# Fitting a minibinder to an archaeal UPF0033 domain

The surface this binder covers is mostly helix, with a nonpolar patch of cysteine, proline and isoleucine side chains bordered by histidines, arginines and acidic residues. It belongs to a UPF0033 domain-containing protein from Archaea, and the sequence here may be just one domain of it.

Target: MSESISEDGIISLDLVGFYCPIPIHETRRLLDKSEVGTIVKVICDDPETKHDMPALCNRLNVEIIKFEEKIGEFIYTIRK

Starting minibinder, 71 residues long: SAYLRRELRDFLEIMLAVAERVYKSEEDMIRRGKRDIEILFPEASPEERAEMYEELTRRAREFWRELARRQ

Computed backbone of the complex, before any changes:
Amino acid sequence: MSESISEDGIISLDLVGFYCPIPIHETRRLLDKSEVGTIVKVICDDPETKHDMPALCNRLNVEIIKFEEKIGEFIYTIRK
Amino acid sequence: SAYLRRELRDFLEIMLAVAERVYKSEEDMIRRGKRDIEILFPEASPEERAEMYEELTRRAREFWRELARRQ
């Protein structure tokens, strides 16, 4: 799993190949250390994240501003 | 170390919160949880990893005992 920052300041977290509970743990860790207003893009292939990611964001009072489902991947764009 | 104990606690809380949905059995939970610890904490010393495995195992046994009691 890897973390990178794009030229537009979006933090990408690549969690492909990891399964519950790792994707939620890593996403929470990143959001906890991020400043308010940070945009985070989380890329997963675990279908459990379709339940767990909204639940995490609701608990943290942050917004999923975009969700994309592609072949085998679930992509969550989150505003802290 | 205090850092590793805090990070493990946070991971185990999430693991327990999803456990009823995600794991098939106590054995499944322990086996997969140990693998996840290796992935999340590669810098842990052998002693630290052994302590993490013990805590994982304790929490998993407690969870499955409690689940059996509800039925």
């Amino acid at each position: 799993m890897s973390e990178s920052i794009s030229e537009d300041g979006i933090i990408s977290l690549d969690l492909v190949g990891f399964y519950c509970p790792i994707p939620i743990h890593e996403t929470r860790r990143l959001l906890d250390k991020s400043e308010v207003g940070t945009i985070v893009k989380v890329i997963c292939d675990d279908p459990e994240t379709k339940h767990d990611m909204p639940a995490l964001c609701n608990r943290l009072n942050v917004e999923i501003i975009k969700f994309e489902e592609k072949i085998g991947e679930f992509i969550y764009t989150i505003r802290k | 170390s205090a850092y590793l104990r805090r990070e493990l606690r946070d991971f185990l809380e999430i693991m327990l919160a999803v456990a009823e949905r995600v794991y098939k059995s106590e054995e499944d939970m322990i086996r997969r949880g140990k693998r996840d610890i290796e992935i999340l904490f590669p810098e842990a010393s052998p002693e630290e990893r052994a302590e993490m495995y013990e805590e994982l195992t304790r929490r998993a046994r407690e969870f499955w005992r409690e689940l059996a009691r509800r039925q």

However plausible they look, the structures and binding effects here are computed, not measured.

At the outset, the binder's first helix lays Phe11, Ile14, Val18 and Val22 across target Cys20, Pro21, Ile24 and His25, while its second helix covers target Ile22. Each mutant makes one or two changes to the template, meaning the best binder so far, and only an improvement replaces it.

## Around the nonpolar patch

With aspartate 36 changed to methionine, the binder is expected to bind far less tightly. In the template, Asp36 on the second helix rests against target Ile22. Methionine might seem a natural neighbor for isoleucine, but the mutant cannot be placed reliably on the target, so there are no new contacts to explain the loss. Asp36 stays.

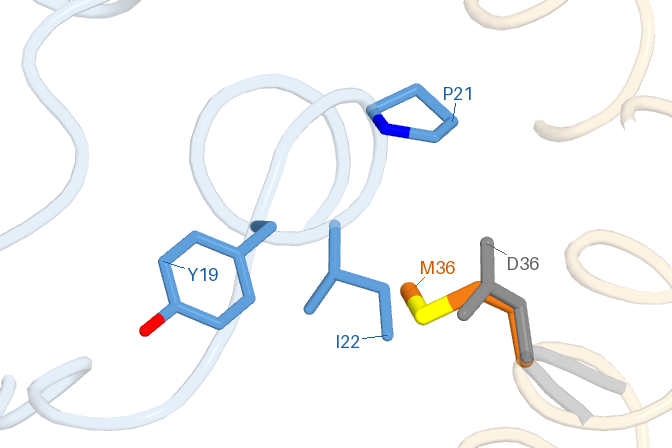
Aspartate 36 to methionine, overlaid on the template's pose, with the old side chain in gray, the new one in orange, and target Tyr19, Pro21 and Ile22 in blue. The close-ups each come from a single predicted structure, whose polar contacts are dashed; the text follows the consensus of the predictions, so the two can differ.

When the binder carries methionine 15 to leucine and valine 18 to alanine, the modelled complex appears less stable than the template's. Both sit on the first helix. Leu15 leans on target Pro21, which methionine only grazes, but Ala18 nearly lets go of target Cys20. Salt bridges form elsewhere, from binder Glu7 to target Arg29 and binder Asp10 to target Arg28. Lost packing at position 18 may outweigh these gains, though the paired changes leave that open.

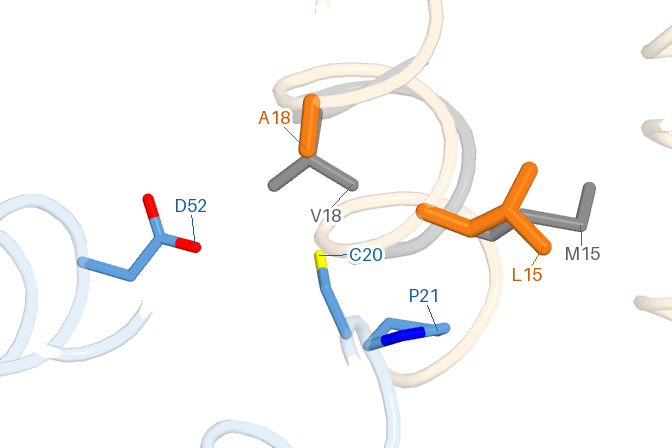
Valine 18 to alanine and methionine 15 to leucine, beside target Cys20, Pro21 and Asp52.

## The face around target His25

The aspartate 10 to tryptophan mutant gains a great deal of predicted affinity. On the first helix, Asp10 merely brushes target His25, whereas Trp10 lies against target Arg28, Arg59 and Leu60. A broad aromatic ring suits both leucine and the flat, charged ends of arginines, which probably explains the gain. Nearby, binder Arg6 forms a salt bridge with target Asp32, while approaching the like charge of target Arg28, and binder Glu7 adds a backbone hydrogen bond with target His25. This mutant becomes the template.

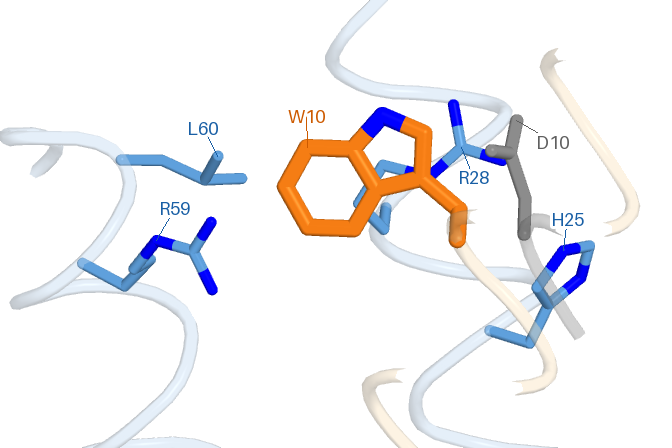
Aspartate 10 to tryptophan, with target His25, Arg28, Arg59 and Leu60.

With valine 18 changed to leucine and phenylalanine 41 to tyrosine, the binder is expected to bind much less tightly. Leu18 reaches beyond target Cys20 to Pro21 and Asp52, and Tyr41, in a binder loop, adds a hydrogen bond to target His25. However, binder Trp10 loses touch with target Arg59. The larger side chains may be nudging the binder out of position, and neither is kept.

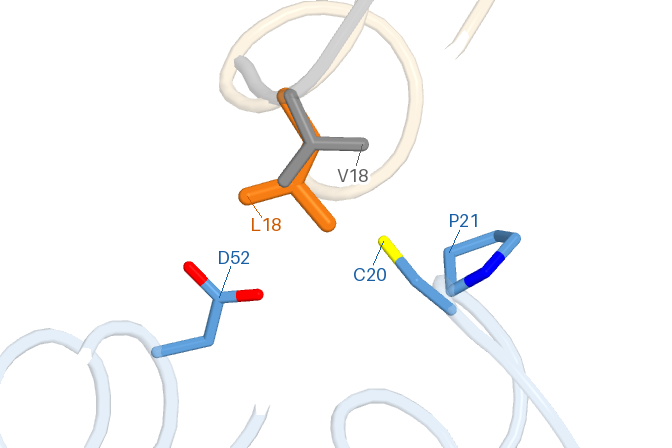
Valine 18 to leucine, with target Cys20, Pro21 and Asp52.

When the binder carries arginine 9 to glutamine and glutamate 47 to arginine, the computed complex appears about as stable as the template's. These positions, on the first and third helices, make no lasting contact with the target before or after, which fits their tolerance of altered charge. The template is unchanged.

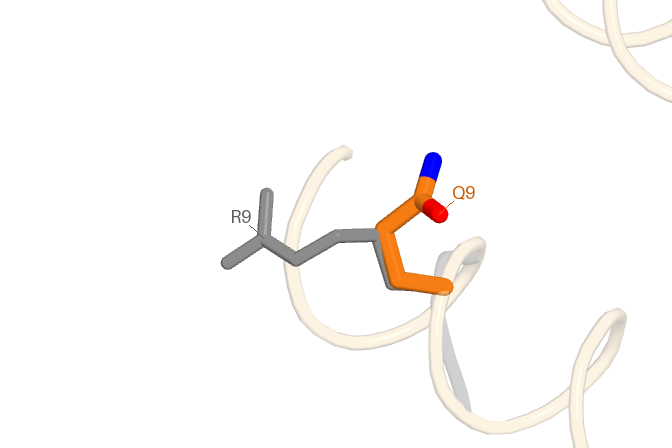
Arginine 9 to glutamine, with no target residue near enough to draw.

The phenylalanine 41 to tyrosine mutant, now without a second change, loses predicted affinity. Either ring sits against target His25, and tyrosine's hydroxyl again adds a hydrogen bond to it. Such a bond may not repay the cost of pulling a hydroxyl away from water. The loss is smaller than with Leu18 alongside, suggesting that leucine does harm of its own.

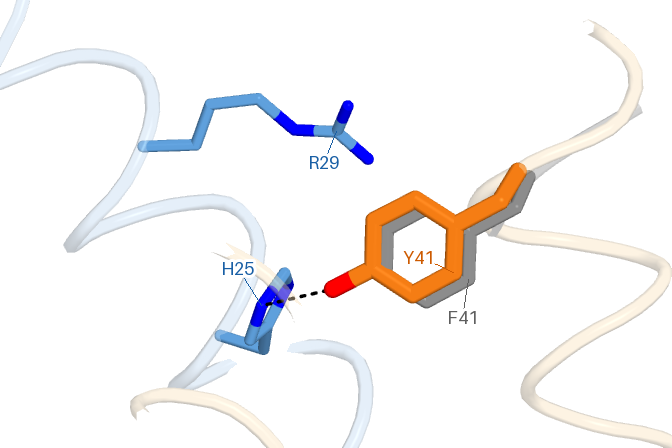
Phenylalanine 41 to tyrosine, beside target His25 and Arg29.

## Target Pro21 and the acidic edge

With methionine 15 changed to alanine and arginine 35 to glutamate, the binder is expected to bind more tightly. Ala15 only skims target Pro21, as methionine does, and position 35 on the second helix has no steady partner on the target with either charge. The contacts do not explain the gain, and neither change can be credited alone. Both enter the template.

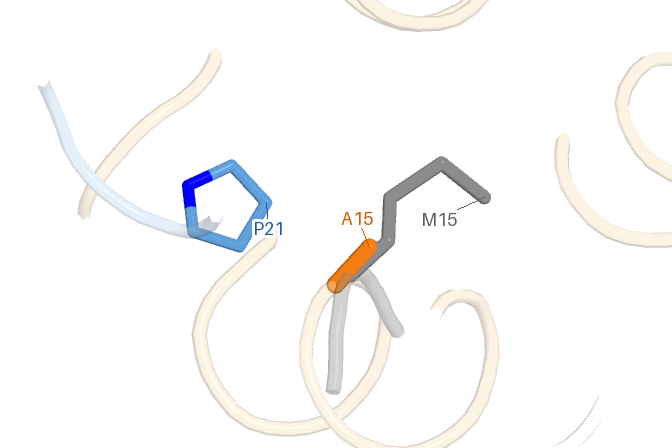
Methionine 15 to alanine, next to target Pro21.

When the binder carries arginine 21 to tryptophan, the modelled complex appears far less stable than the template's. Arg21, late in the first helix, forms salt bridges with target Glu48 and Asp52 and a hydrogen bond with target His51. Tryptophan touches and hydrogen bonds to Glu48, but a neutral ring cannot pair charges with this acidic edge, the likely reason for the drop.

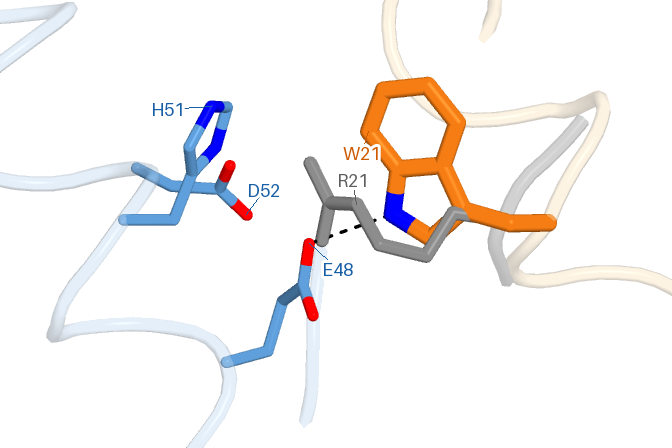
Arginine 21 to tryptophan, with target Glu48, His51 and Asp52.

The valine 18 to glutamate mutant suffers a large loss of predicted affinity. Glu18 still meets target Cys20 and now touches target Asp52, but it brings a negative charge close to both that aspartate and target Glu48. Binder Arg21 also loses its hydrogen bond to target His51. Repulsion probably disturbs this end of the interface.

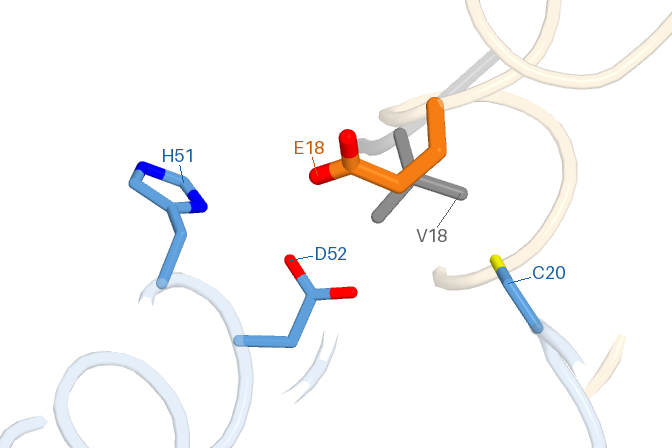
Valine 18 to glutamate, with target Cys20, His51 and Asp52.

## The arginine-rich edge

With glutamate 7 changed to leucine and arginine 32 to serine, the binder is expected to bind far less tightly. In the template, Glu7 on the first helix forms salt bridges with target Arg28 and Arg29, while Arg32 on the second helix just grazes target Cys20. The mutant has no trustworthy bound arrangement. Losing the salt bridges is a plausible cause, but this pair cannot separate the two changes.

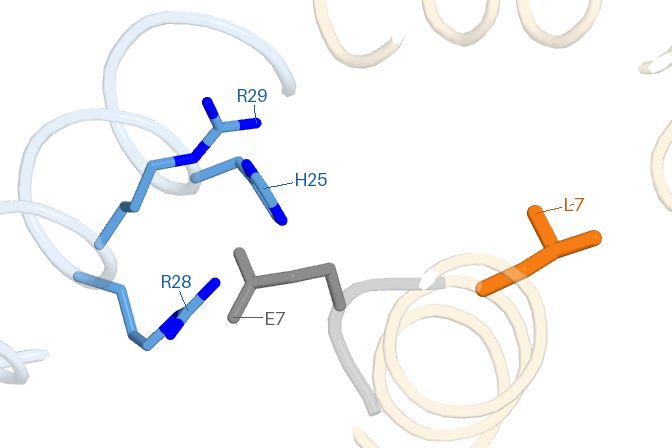
Glutamate 7 to leucine, overlaid on the template's pose near target His25, Arg28 and Arg29.

When the binder carries glutamate 13 to glycine, the computed complex appears less stable than the template's. Glu13 forms a salt bridge with target Arg59, and glycine has no side chain to offer in its place. Glycine also tends to loosen helices, so the first helix itself may suffer.

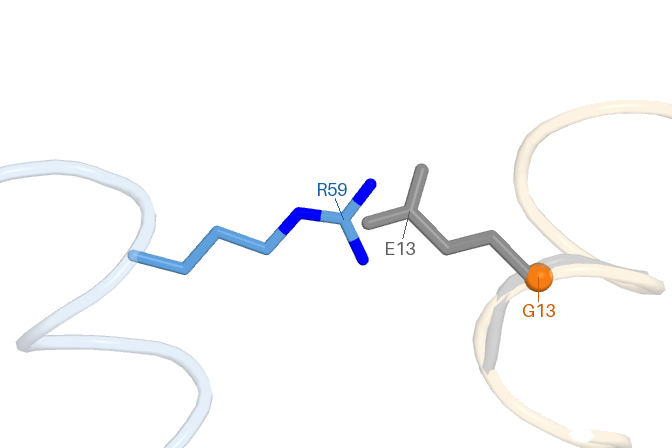
Glutamate 13 to glycine, beside target Arg59.

The mutant combining tryptophan 10 to arginine with valine 18 to asparagine loses much of its predicted affinity. Its position on the target is uncertain, so only the old contacts offer clues. A positive charge replaces the ring lying on target Arg28, Arg59 and Leu60, and a polar amide replaces the valine against target Cys20. Either mismatch could contribute.

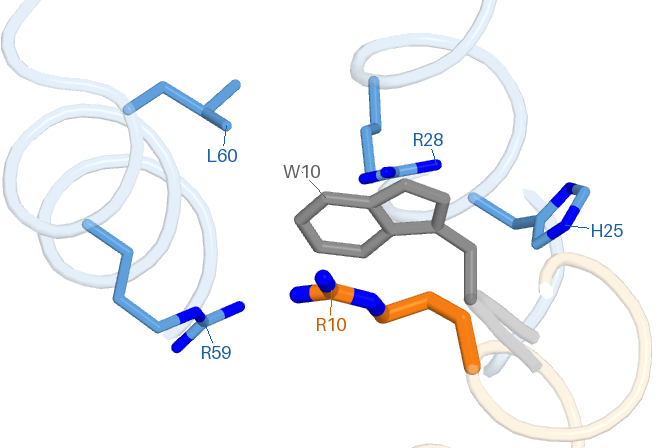
Tryptophan 10 to arginine, with target His25, Arg28, Arg59 and Leu60.

With glutamate 7 to leucine as its only change, the binder is expected to bind far less tightly. Leu7 keeps the backbone hydrogen bond with target His25 and rests against target Arg29, but the salt bridges from this position vanish. Binder Trp10 also shifts from target Arg59 and Leu60 toward Asp32, and a new bridge from binder Glu13 to target Arg28 does not make up the difference. Glu7 seems to help hold the helix in place, and replacing it is costly even with binder Arg32 intact.

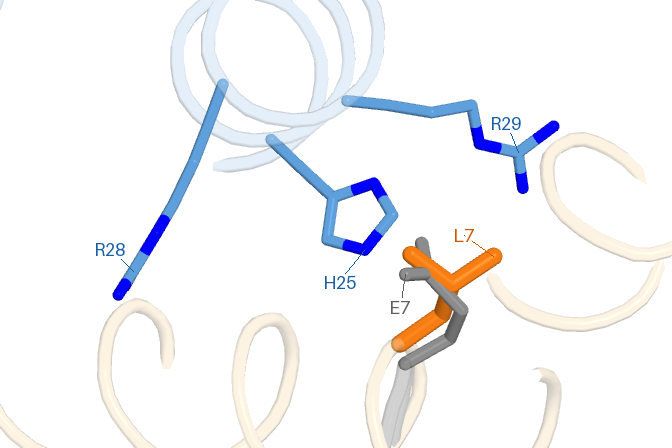
Glutamate 7 to leucine, with target His25, Arg28 and Arg29.

## Between target Pro21 and His25

When the binder carries tyrosine 3 to glutamine and phenylalanine 11 to leucine, the modelled complex appears less stable than the template's. Near the start of the first helix, Gln3 gives up tyrosine's faint contact with target Arg29. Leu11 meets target Pro21 and His25 as phenylalanine does, but binder Arg6 loses its salt bridge to target Asp32. Leucine may cover those target rings less well, although the change at position 3 could share the blame.

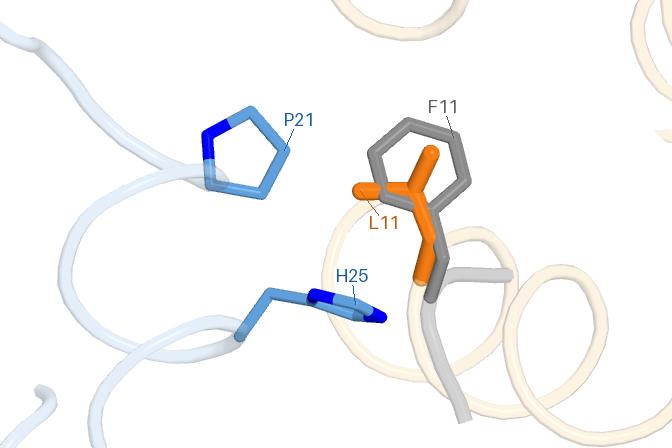
Phenylalanine 11 to leucine, beside target Pro21 and His25.

The phenylalanine 11 to histidine mutant loses predicted affinity heavily. His11 still lies against target Pro21 and His25, and binder Ile39 picks up target Phe18. Yet binder Arg6 loses its bridge to target Asp32, and binder Glu7 its backbone hydrogen bond with target His25. A smaller, more polar ring apparently makes a poor substitute, even with the same neighbors.

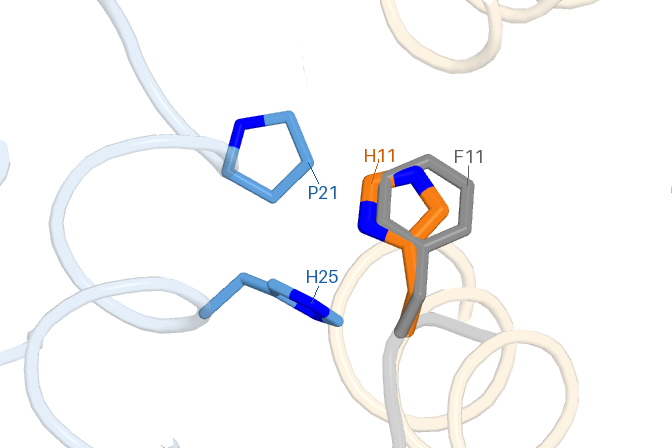
Phenylalanine 11 to histidine, beside target Pro21 and His25.

## From target Cys20 across to Leu60

With valine 18 changed to serine, the binder is expected to bind less tightly. Valine sits against target Cys20, while serine scarcely reaches either that residue or target Asp52. A short, polar side chain probably leaves this part of the patch poorly covered.

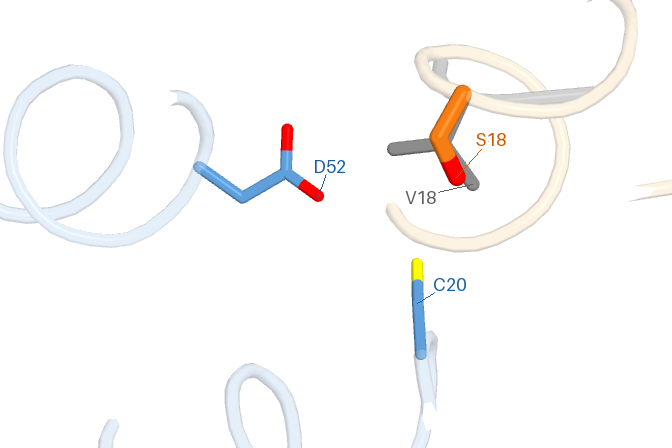
Valine 18 to serine, with target Cys20 and Asp52.

When the binder carries valine 18 to methionine, the computed complex appears more stable than the template's. Met18 keeps the contact with target Cys20 and extends to Pro21, Ile24 and Asp52, while binder Val22 trades target Cys20 for Glu48. Leucine reaches much of the same surface, though not Ile24, and seems to hurt, so bulk alone is an unlikely explanation. Methionine's flexible, unbranched chain may fit where a branched one cannot. Met18 joins the template.

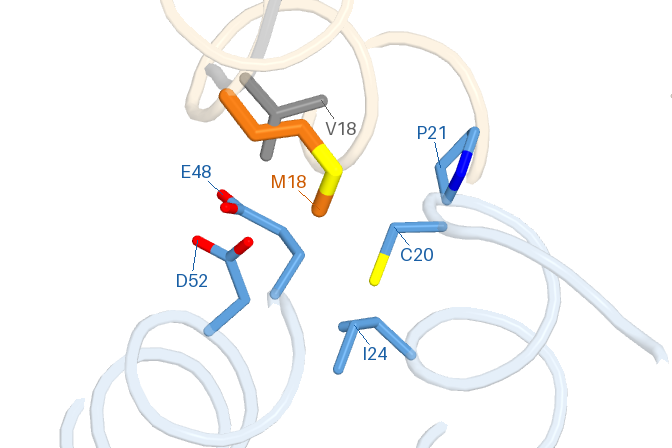
Valine 18 to methionine, with target Cys20, Pro21, Ile24, Glu48 and Asp52.

The tyrosine 23 to phenylalanine mutant roughly keeps its predicted affinity. In the loop after the first helix, Tyr23 hardly reaches target Pro21, whereas phenylalanine settles against it. Neither the closer contact nor the missing hydroxyl appears to matter much, and the template retains tyrosine.

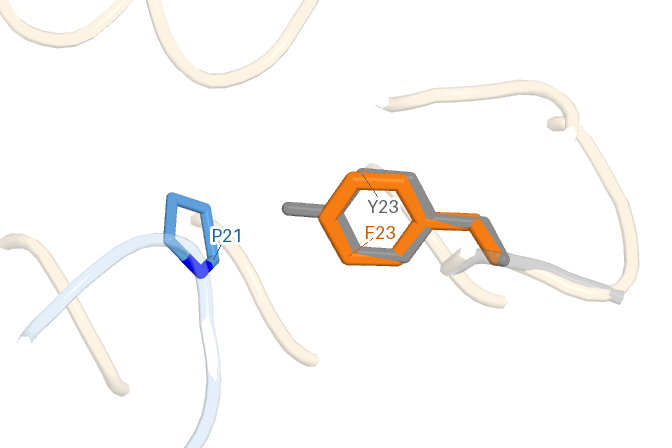
Tyrosine 23 to phenylalanine, next to target Pro21.

With tryptophan 10 changed to tyrosine, the binder is expected to bind less tightly. Tyr10 holds on to target Arg28 but no longer reaches Arg59 or Leu60. Its single ring is probably too small to span the surface that tryptophan's fused rings cover, and Trp10 stays.

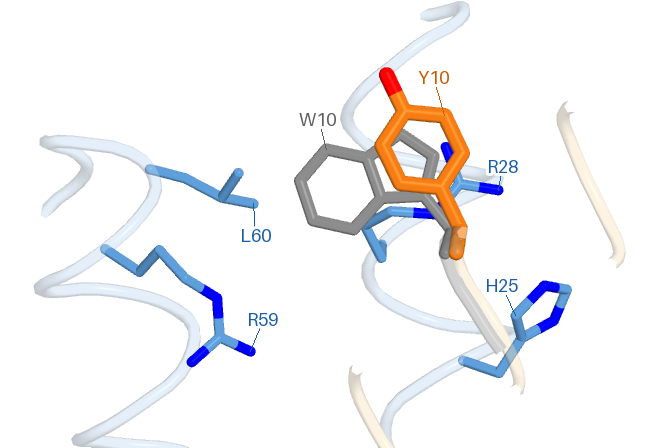
Tryptophan 10 to tyrosine, with target His25, Arg28, Arg59 and Leu60.

## The whole interface

The best design overall carries aspartate 10 to tryptophan, methionine 15 to alanine, valine 18 to methionine and arginine 35 to glutamate. It is predicted to bind far better than the starting design, with a confidently modelled interface.

Final minibinder: SAYLRRELRWFLEIALAMAERVYKSEEDMIRRGKEDIEILFPEASPEERAEMYEELTRRAREFWRELARRQ

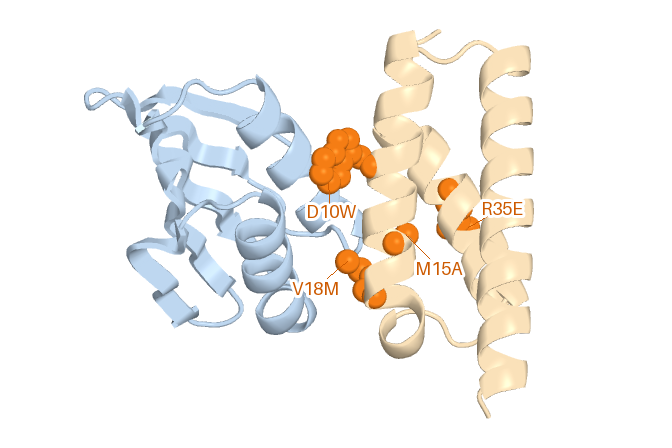
The final complex, with the target in pale blue, the binder in pale orange, and side chains that differ from the start as orange spheres.

The predictions favor a binder whose first helix brings well-shaped nonpolar side chains to the target. That means tryptophan at position 10 to span target Arg28, Arg59 and Leu60, phenylalanine at 11 against target Pro21 and His25, and methionine at 18 reaching target Cys20, Pro21 and Ile24. Around these they favor complementary charges: glutamates at 7 and 13 for the target's arginines, and arginine at 21 for target Glu48 and Asp52. Beyond that helix, they prefer aspartate to methionine at 36 and phenylalanine to tyrosine at 41. Binder Ala15 and Glu35 are supported only as a pair.

The same predictions argue against removing those salt bridges, using smaller rings at 10 or 11, or placing a small, polar or acidic residue, and probably leucine, at 18. An added contact or hydrogen bond is not enough by itself: it seems to help only when the side chain's shape and charge also suit the target surface beneath it.